# Fitting a minibinder to a Neptunomonas cyclic diguanosine monophosphate-binding protein

An arginine stands out at this site, offering a positive charge amid hydrophobic side chains. It belongs to the target, a cyclic diguanosine monophosphate-binding protein from Neptunomonas.

Target sequence: MDNPTLAQQNRRRFTRINFDAQCTLSSAENEWKVTLIDICLKGALIESHHDIVLSVSDQVALKIMLEGSDIVITMPARINHQLKHRFGFQAMSMELDDISHLRRLVELNLGDSVLLERELVQLYNT

Starting 64-residue minibinder: SEVEEAKELLKFMKKKMGGDPFARKQIKKFEKKLKELEDEGNDKAIRELILDMLIHLYYWENNQ

Predicted structure:
């Protein structure tokens, strides 16, 4: 019978498949299909082999569409760094439904909702 | 209780960011959802709502 540890690792890899969703980056003038590399509560990292022209701190929106699902996450964002074909974005204020979907996606990526709660409490703890 | 924690967080958010139209709209959505979950007695879902409120607060503070 299958090794339980191996099965748990395989379940984790299936969870990470959710980050291969289709992603669209839009600015005031342009829209591009891009590859989502990484995502967290603070923002996202994308890659595009198109010649994307953005100024640092330009305000944009990332639309993240999960394959096999009707869920679309809209992340208003500002570019905070660029290196060649990779672009790092800081998440701006999001709608409640987008926040809820993003939290669930990040929880699946972390594999432990208790760890996520600790990070959030530290953000609030003043 | 989870309900009491959520209500206290809502009071804090209203005082801190209630002057911002976007934040005020989101706070009303949180209030509506909390009422629905309270009526259902779903403490697990209320904990999740608290997390979503903390995420909203994080974004608001970082967008100042």
């Amino acid at each position: 019978m299958d090794n339980p540890t191996l099965a748990q690792q395989n379940r984790r890899r299936f969870t990470r498949i959710n980050f291969d969703a289709q992603c669209t980056l839009s600015s005031a003038e342009n829209e591009w299909k891009v590859t989502l590399i990484d995502i967290c509560l603070k923002g996202a990292l994308i890659e595009s082999h198109h010649d994307i022209v953005l100024s640092v701190s330009d305000q944009v929106a990332l639309k993240i569409m999960l394959e096999g699902s009707d869920i679309v996450i809209t992340m208003p964002a500002r570019i905070n760094h660029q290196l060649k074909h990779r672009f790092g974005f800081q998440a701006m204020s999001m709608e409640l439904d987008d926040i809820s979907h993003l939290r669930r996606l990040v929880e699946l990526n972390l594999g432990d909702s208790v760890l996520l709660e600790r990070e959030l409490v530290q953000l609030y703890n003043t | 209780s989870e309900v009491e924690e959520a209500k206290e967080l809502l009071k804090f958010m209203k005082k801190k960011m209630g002057g911002d139209p976007f934040a005020r709209k989101q706070i009303k959505k949180f209030e509506k959802k909390l009422k629905e979950l309270e009526d259902e007695g779903n403490d697990k879902a209320i904990r999740e709502l608290i997390l979503d409120m903390l995420i909203h607060l994080y974004y608001w503070e970082n967008n100042q």

All structures and binding outcomes here are computed predictions, not measurements.

The binder's helix 3 runs past that arginine, Arg103, while helix 2 meets the target's Glu95 and Leu96, and helix 1 reaches its Tyr124. Mutations are always in the binder, and residues numbered above 64 are always the target's. Each trial is compared with the parent sequence, the best design so far.

## Trial 1

Phe30 touches the target's Leu96, Glu48 touches Arg103, and Tyr59 lies against Ile99 and the Ala91–Met94 loop while hydrogen-bonding to the target's Leu41 backbone. Is combining F30L, E48D and Y59F helpful, harmful or neutral?

Neutral, in the prediction, so the parent sequence stays. Leu30 still touches Leu96, and Asp48 gains a salt bridge to Arg103 but sits near the like-charged Glu107. Phe59 loses the target's Leu41, and helix 1 loses Tyr124. Gains and losses may cancel.

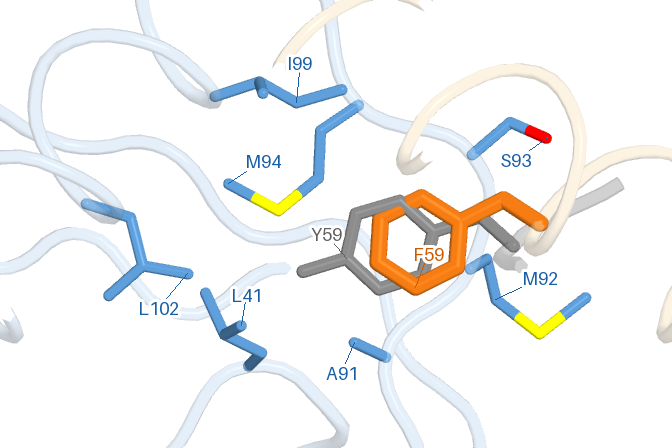
Y59F near the target's Leu41 and Ala91–Met94, with the old side chain gray, the new one orange and target residues blue. Only one of the repeated predictions is pictured each time, with dashes for its possible hydrogen bonds; the text counts only contacts that most of the models share.

## Trial 2

Gln26 hydrogen-bonds to the target's Glu95 and Leu96 backbone, while Asp52 touches Ile99 and Ser100 and forms a salt bridge with Arg103. What is the net effect of Q26G and D52K?

A large predicted loss in binding, with no reliable pose. Glycine has no side chain to hydrogen-bond, and lysine would face a positive arginine, so either could be responsible.

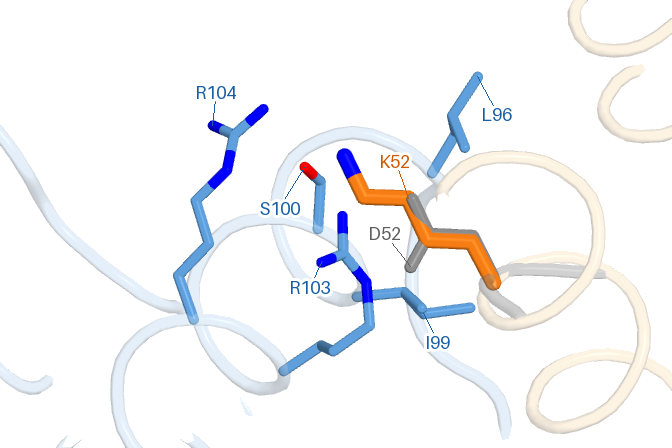
D52K, laid onto the parent's pose, near the target's Ile99, Ser100 and Arg103.

## Trial 3

Phe22 rests on the target's Ser93 and Glu95, and Leu54 on Leu120 and Tyr124. If we introduce F22D and L54M, should the binder improve?

No, expect a decline. Met54 adds Val121 and a backbone hydrogen bond to Tyr124, but Asp22 makes no lasting contact, and Gln26 loses its bond to Leu96. An acid near Glu95 may be unfavorable.

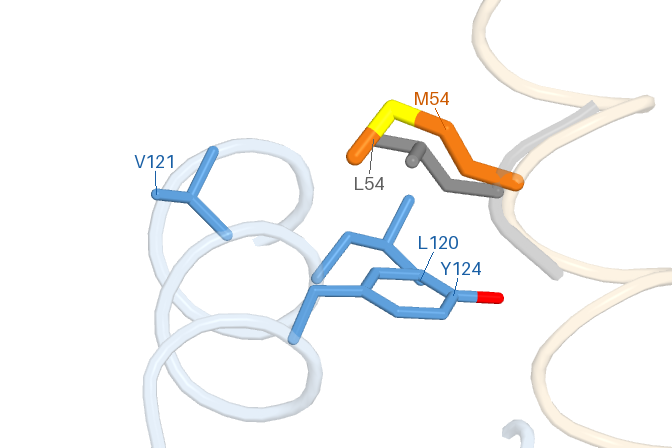
L54M beside the target's Leu120, Val121 and Tyr124.

## Trial 4

Phe22 meets the target's Ser93 and Glu95, Glu48 meets Arg103, and Asn63 meets Met92. Does the F22N, E48A, N63Y variant gain or lose affinity?

It is predicted to lose a great deal, and cannot be placed with confidence. Trimming two contacting side chains while adding bulk beside the target's loop may be too disruptive.

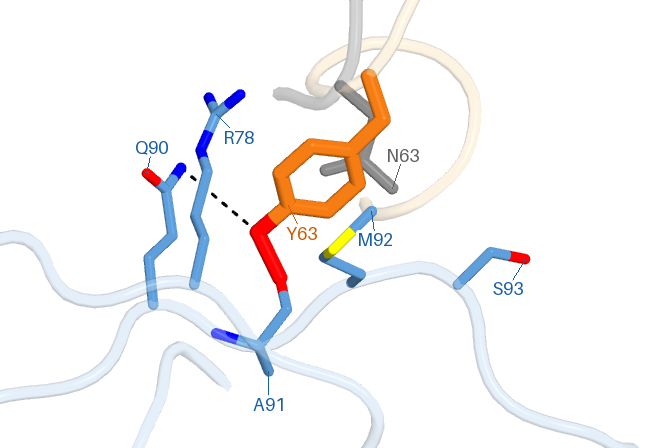
N63Y near the target's Arg78, Gln90 and Met92.

## Trial 5

Phe12 leans on the target's Tyr124, and Tyr58 on the target's Lys42 and Leu123. Is the F12Y, Y58Q version a better binder than the parent sequence?

No, it is modelled as poorer. Tyr12 keeps Tyr124, but Gln58 retains only Leu123. The ring at 58 may matter as a broad surface for the target lysine's hydrocarbon stem.

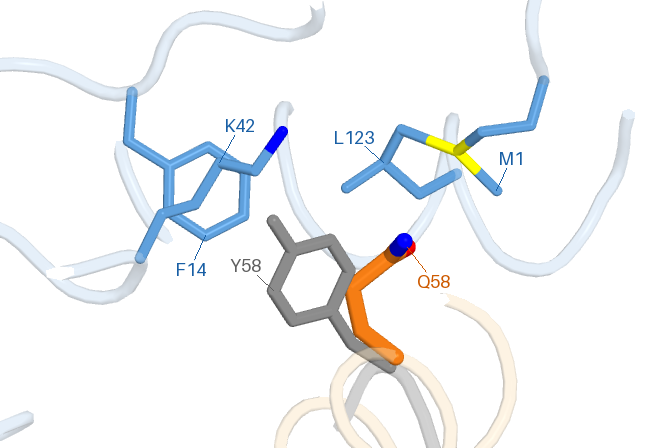
Y58Q beside the target's Lys42 and Leu123.

## Trial 6

Phe12 contacts the target's Tyr124, Phe30 contacts Leu96, and Leu51 contacts Arg103 and Glu117. With F12M, F30W and L51F, is binding stronger or weaker?

Much weaker, by prediction, with no dependable pose. All three helices change, and the larger rings might disturb their packing, but no single mutation can be blamed.

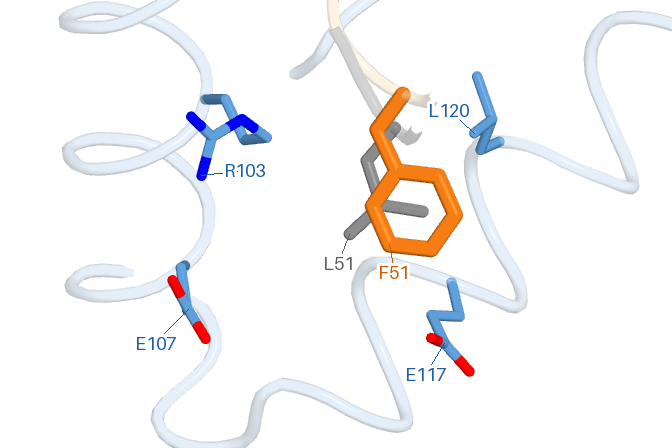
L51F among the target's Arg103, Glu117 and Leu120.

## Trial 7

On helix 3, Leu54 lies against the target's Leu120 and Tyr124, while Glu61 grazes Leu123. Does L54Q with E61D help, hurt or make no difference?

It is predicted to help, and both mutations enter the parent sequence. Gln54 only brushes Leu120 and Tyr124, Asp61 has no regular partner, and helix 1 loses Tyr124. These thinner contacts do not explain the gain.

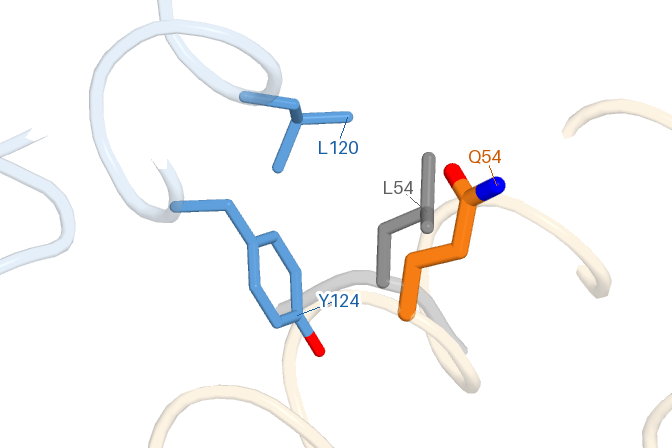
L54Q beside the target's Leu120 and Tyr124.

## Trial 8

Gln54 brushes the target's Leu120 and Tyr124, Leu57 touches Tyr124, and Tyr59 lies along Ala91–Met94, bonded to the target's Leu41 backbone. What is the net effect of Q54E, L57M and Y59F?

A large computed loss, leaving no trustworthy pose. Phenylalanine lacks tyrosine's hydroxyl but is tolerated in trial 1, so suspicion leans toward the new charge at 54, Met57, or the combination.

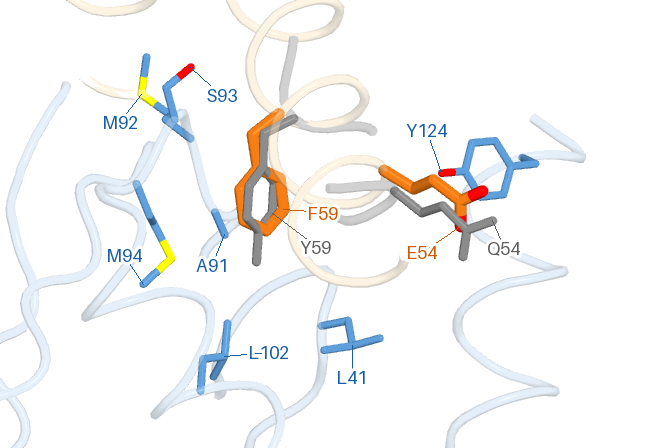
Y59F and Q54E with the target's Leu41, Ala91–Met94 and Tyr124.

## Trial 9

His56 sits on the target's Ile99, while Arg47 and Trp60 just reach Glu117 and Ser93, respectively. Should we expect R47S, H56F and W60Y to improve the binder?

No, expect no meaningful change, and none is kept. Ser47 falls out of contact, while Phe56 and Tyr60 match their predecessors' contacts, probably leaving the interface much as before.

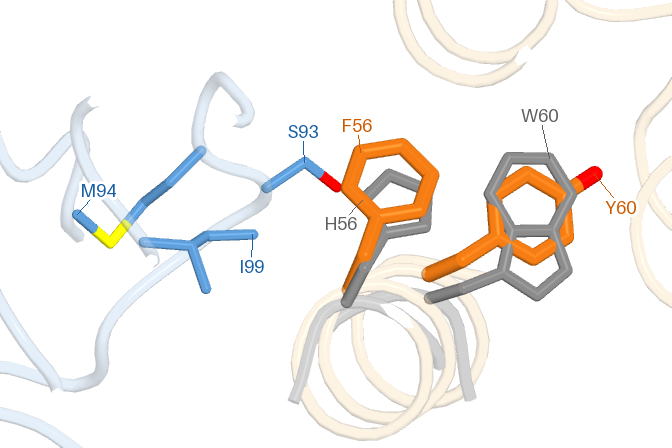
H56F and W60Y near the target's Ser93, Met94 and Ile99.

## Trial 10

Lys25 skims the target's Glu95, Glu48 touches Arg103 close to Glu107, and Leu51 touches Arg103 and Leu120. Does the K25R, E48S, L51F variant gain or lose affinity?

Neither, as modelled, so the parent sequence stands. Arg25 has no stable contact, Ser48 hardly reaches Arg103, and Ile55 loses that arginine. Phe51 adds Glu117, which may compensate, as may removing an acid near Glu107.

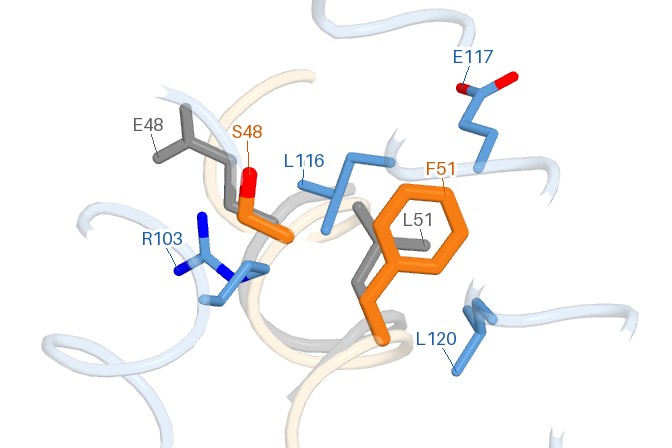
L51F and E48S with the target's Arg103, Glu117 and Leu120.

## Trial 11

Asp20, in a binder loop, has no consistent target contact, and Gln54 lightly touches Leu120 and Tyr124. Is the D20S, Q54L version a better binder?

No, it is predicted to be poorer. Ser20 gains no partner, and Leu54 only grazes Tyr124. Together with trial 7, this suggests that glutamine suits position 54 better than leucine, although neither trial isolates it.

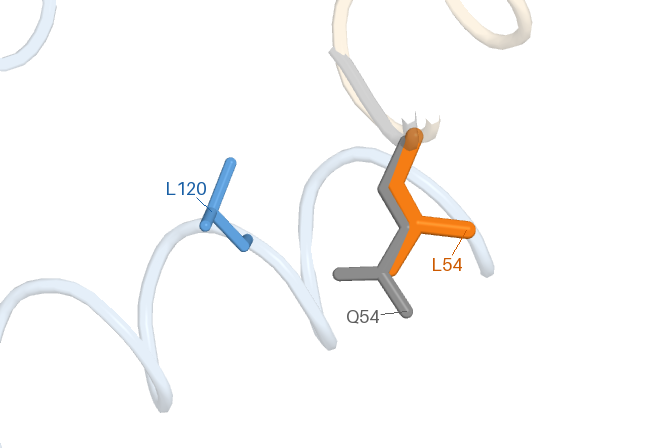
Q54L beside the target's Leu120.

## Trial 12

Gln54 skims the target's Leu120 and Tyr124, Tyr59 covers Ala91–Met94 and Ile99, and Asn62 just reaches Gln90. Do Q54L, Y59E and N62R make binding stronger or weaker?

Far weaker in the computation, with no settled pose. Putting glutamate against a partly hydrophobic surface is plausibly costly, though the other two mutations may contribute.

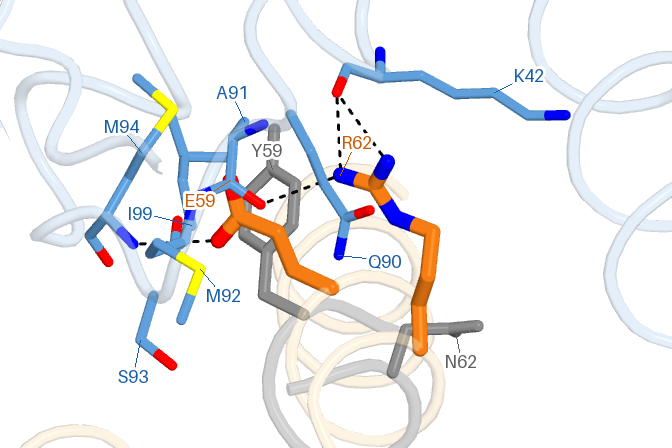
Y59E and N62R near the target's Gln90–Met94 and Ile99.

## Trial 13

Leu51 contacts the target's Arg103 and Leu120, Leu57 contacts Tyr124, and Tyr59 spans Ala91–Met94, Ile99 and the target's Leu41 backbone. Are L51Q, L57K and Y59L together helpful, harmful or neutral?

Helpful, by prediction, and all three are carried forward. Gln51 keeps both partners, Lys57 lets go of Tyr124, and Leu59 touches just Ala91 and Met94. Tyrosine's hydrogen bond appears dispensable, but the contacts leave the improvement unexplained.

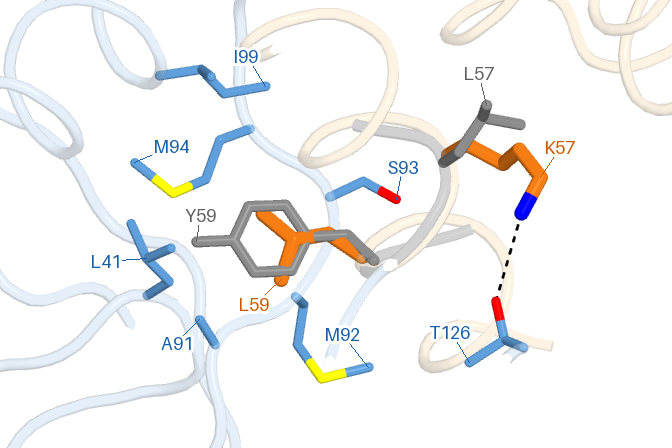
Y59L and L57K with the target's Leu41, Ala91–Met94 and Thr126.

## Trial 14

Glu48 touches the target's Arg103, Asp52 forms a salt bridge with it, and Leu59 meets Ala91 and Met94. What is the net effect of E48D, D52N and L59F?

A large predicted loss, with no convincing placement. Asp48 and Phe59 are tolerated together in trial 1, albeit in another parent sequence. That points toward D52N, which keeps roughly the same shape but removes the charge.

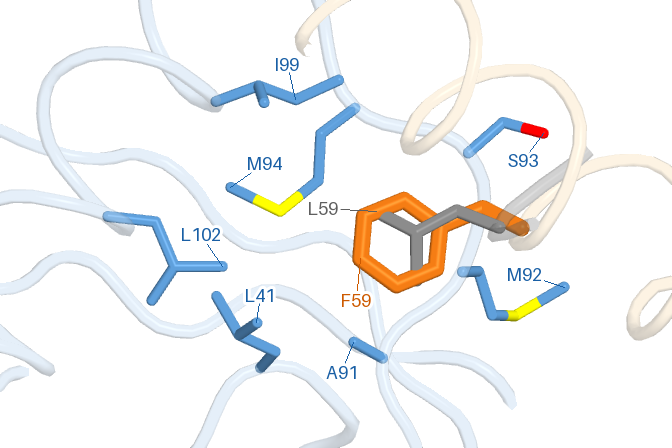
L59F near the target's Ala91, Met94 and Ile99.

## Trial 15

Glu8 and Leu9 in helix 1 and Ile50 in helix 3 have no persistent target contacts. If we introduce E8A, L9W and I50V, should the binder improve?

Yes, improvement is expected, and all three join the parent sequence. Only Trp9 reaches the target, grazing Tyr124. Elsewhere, Gln26 gains a hydrogen bond to the Met94 backbone, and both it and Lys29 settle against Leu96, although Phe22 and Gln54 lose contacts. The benefit may be indirect, through shifted helix packing.

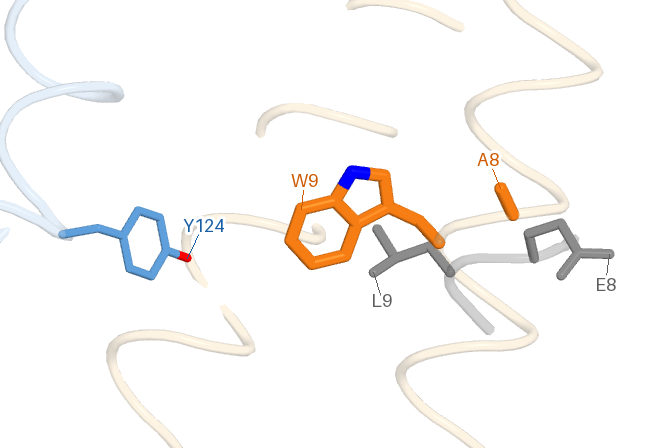
L9W and E8A with the target's Tyr124.

## Trial 16

Phe12 now lacks a regular target partner, His56 brushes Ile99, and Asn62 hydrogen-bonds to the Ala91 backbone. Does the F12Y, H56F, N62Q variant gain or lose affinity?

Neither is predicted, so it is set aside. Tyr12 stays unengaged, Gln62 only skims Gln90, and Gln26 loses its Met94 bond. Closer packing of Phe56 against Ile99 may offset the lost hydrogen bonds.

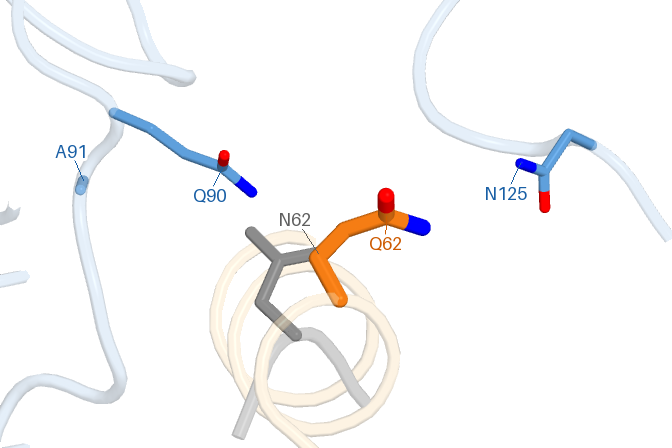
N62Q near the target's Gln90, Ala91 and Asn125.

## Trial 17

Lys28 in helix 2 makes no lasting target contact, while His56 again grazes Ile99 and Asn62 bonds to Ala91. Is the K28D, H56F, N62Q version a better binder than the parent sequence?

No, they are modelled as on par, and the parent stays. Asp28 finds no partner, and Phe56 and Gln62 behave as in trial 16, suggesting the same trade and little role for the charge at 28.

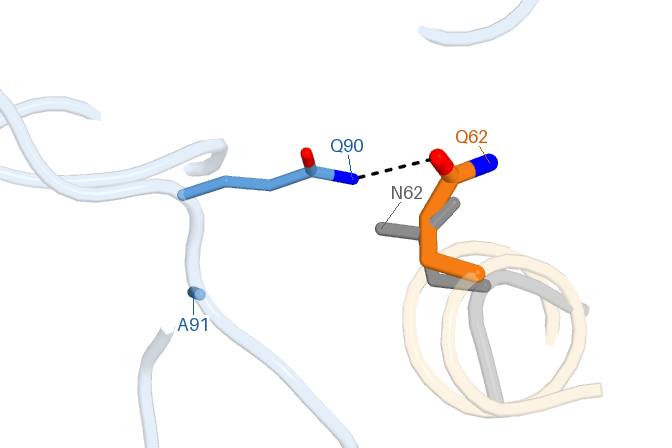
N62Q beside the target's Gln90 and Ala91.

## Trial 18

Gln26 hydrogen-bonds to the target's backbone at Met94 and Leu96, while Glu48 and Asp52 both form salt bridges with Arg103. With Q26M, E48D and D52Y, is binding stronger or weaker?

Much weaker, as predicted, and no reliable pose emerges. Bulky, uncharged tyrosine cannot replace the salt bridge, a likely cause given the other losses involving position 52. Methionine also gives up glutamine's hydrogen-bonding amide.

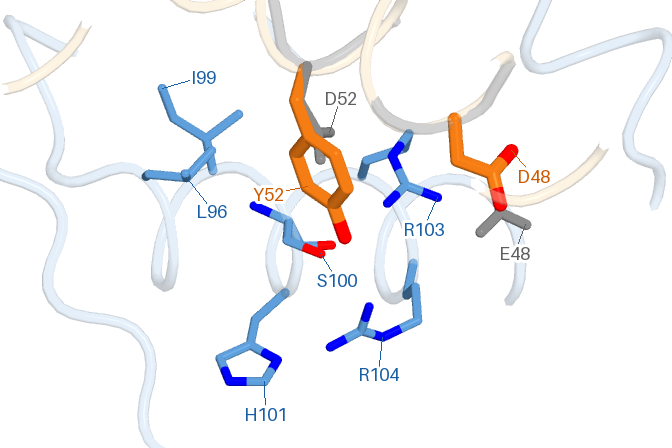
D52Y and E48D, laid onto the parent's pose, near the target's Ile99, Ser100 and Arg103.

## Trial 19

Gln26 bonds to the target's backbone at Met94 and Leu96, Asn62 does so at Ala91, and Lys57 now touches Tyr124. Do Q26M, K57L and N62A help, hurt or change nothing?

They are predicted to hurt. Met26 still touches Glu95 and Leu96, Leu57 keeps Tyr124, and Ala62 grazes Gln90. Losing the hydrogen bonds from 26 and 62 probably matters, even though Asn63 picks up the bond to Ala91.

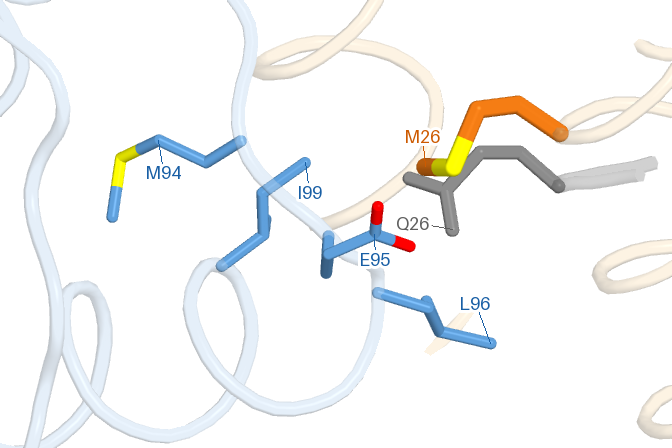
Q26M beside the target's Met94, Glu95 and Leu96.

## Which design comes out best?

The design from trial 15 does, with far better predicted binding than the start and a confidently modelled interface. It carries E8A, L9W, I50V, L51Q, L54Q, L57K, Y59L and E61D.

Final sequence: SEVEEAKAWLKFMKKKMGGDPFARKQIKKFEKKLKELEDEGNDKAIRELVQDMQIHKYLWDNNQ

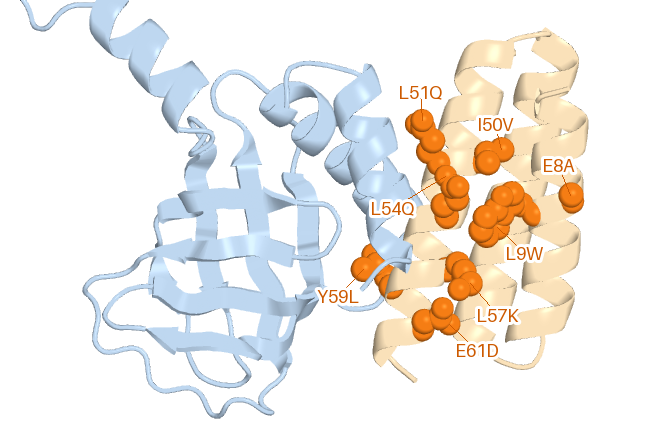
The final complex, with the target pale blue, the binder pale orange and side chains that differ from the start as orange spheres.

## What does this target want from a binder?

Every trial combines mutations, so preferences at single positions are inferences. The predictions most clearly favor aspartate at binder position 52, facing the target's Arg103. Variants with lysine, asparagine or tyrosine there all fare far worse. Glu48 adds a second salt bridge but seems more replaceable.

They also favor hydrophobic contact along helix 3. Ile55, never varied, lies against the target's Leu41, Ile99 and Leu120. Tyrosine appears preferable to glutamine at 58, beside the target's Lys42 and Leu123, while leucine suffices at 59, against Ala91 and Met94. On helix 2, Phe30 covers Leu96 and Lys29 pairs with Glu95.

Around these, the predictions favor neutral amides: Gln26 for the target's Met94 and Leu96 backbone, Gln51 for a hydrogen bond to Glu117, and Gln54 beside Tyr124. Asn62 and Asn63 hydrogen-bond to the target's loop, though glutamine is tolerated at 62 alongside Phe56.

The changes to avoid, on these predictions, are removing the charge at 52, removing the amide at 26, replacing Phe22 with a small polar residue, and placing glutamate at 54 or 59.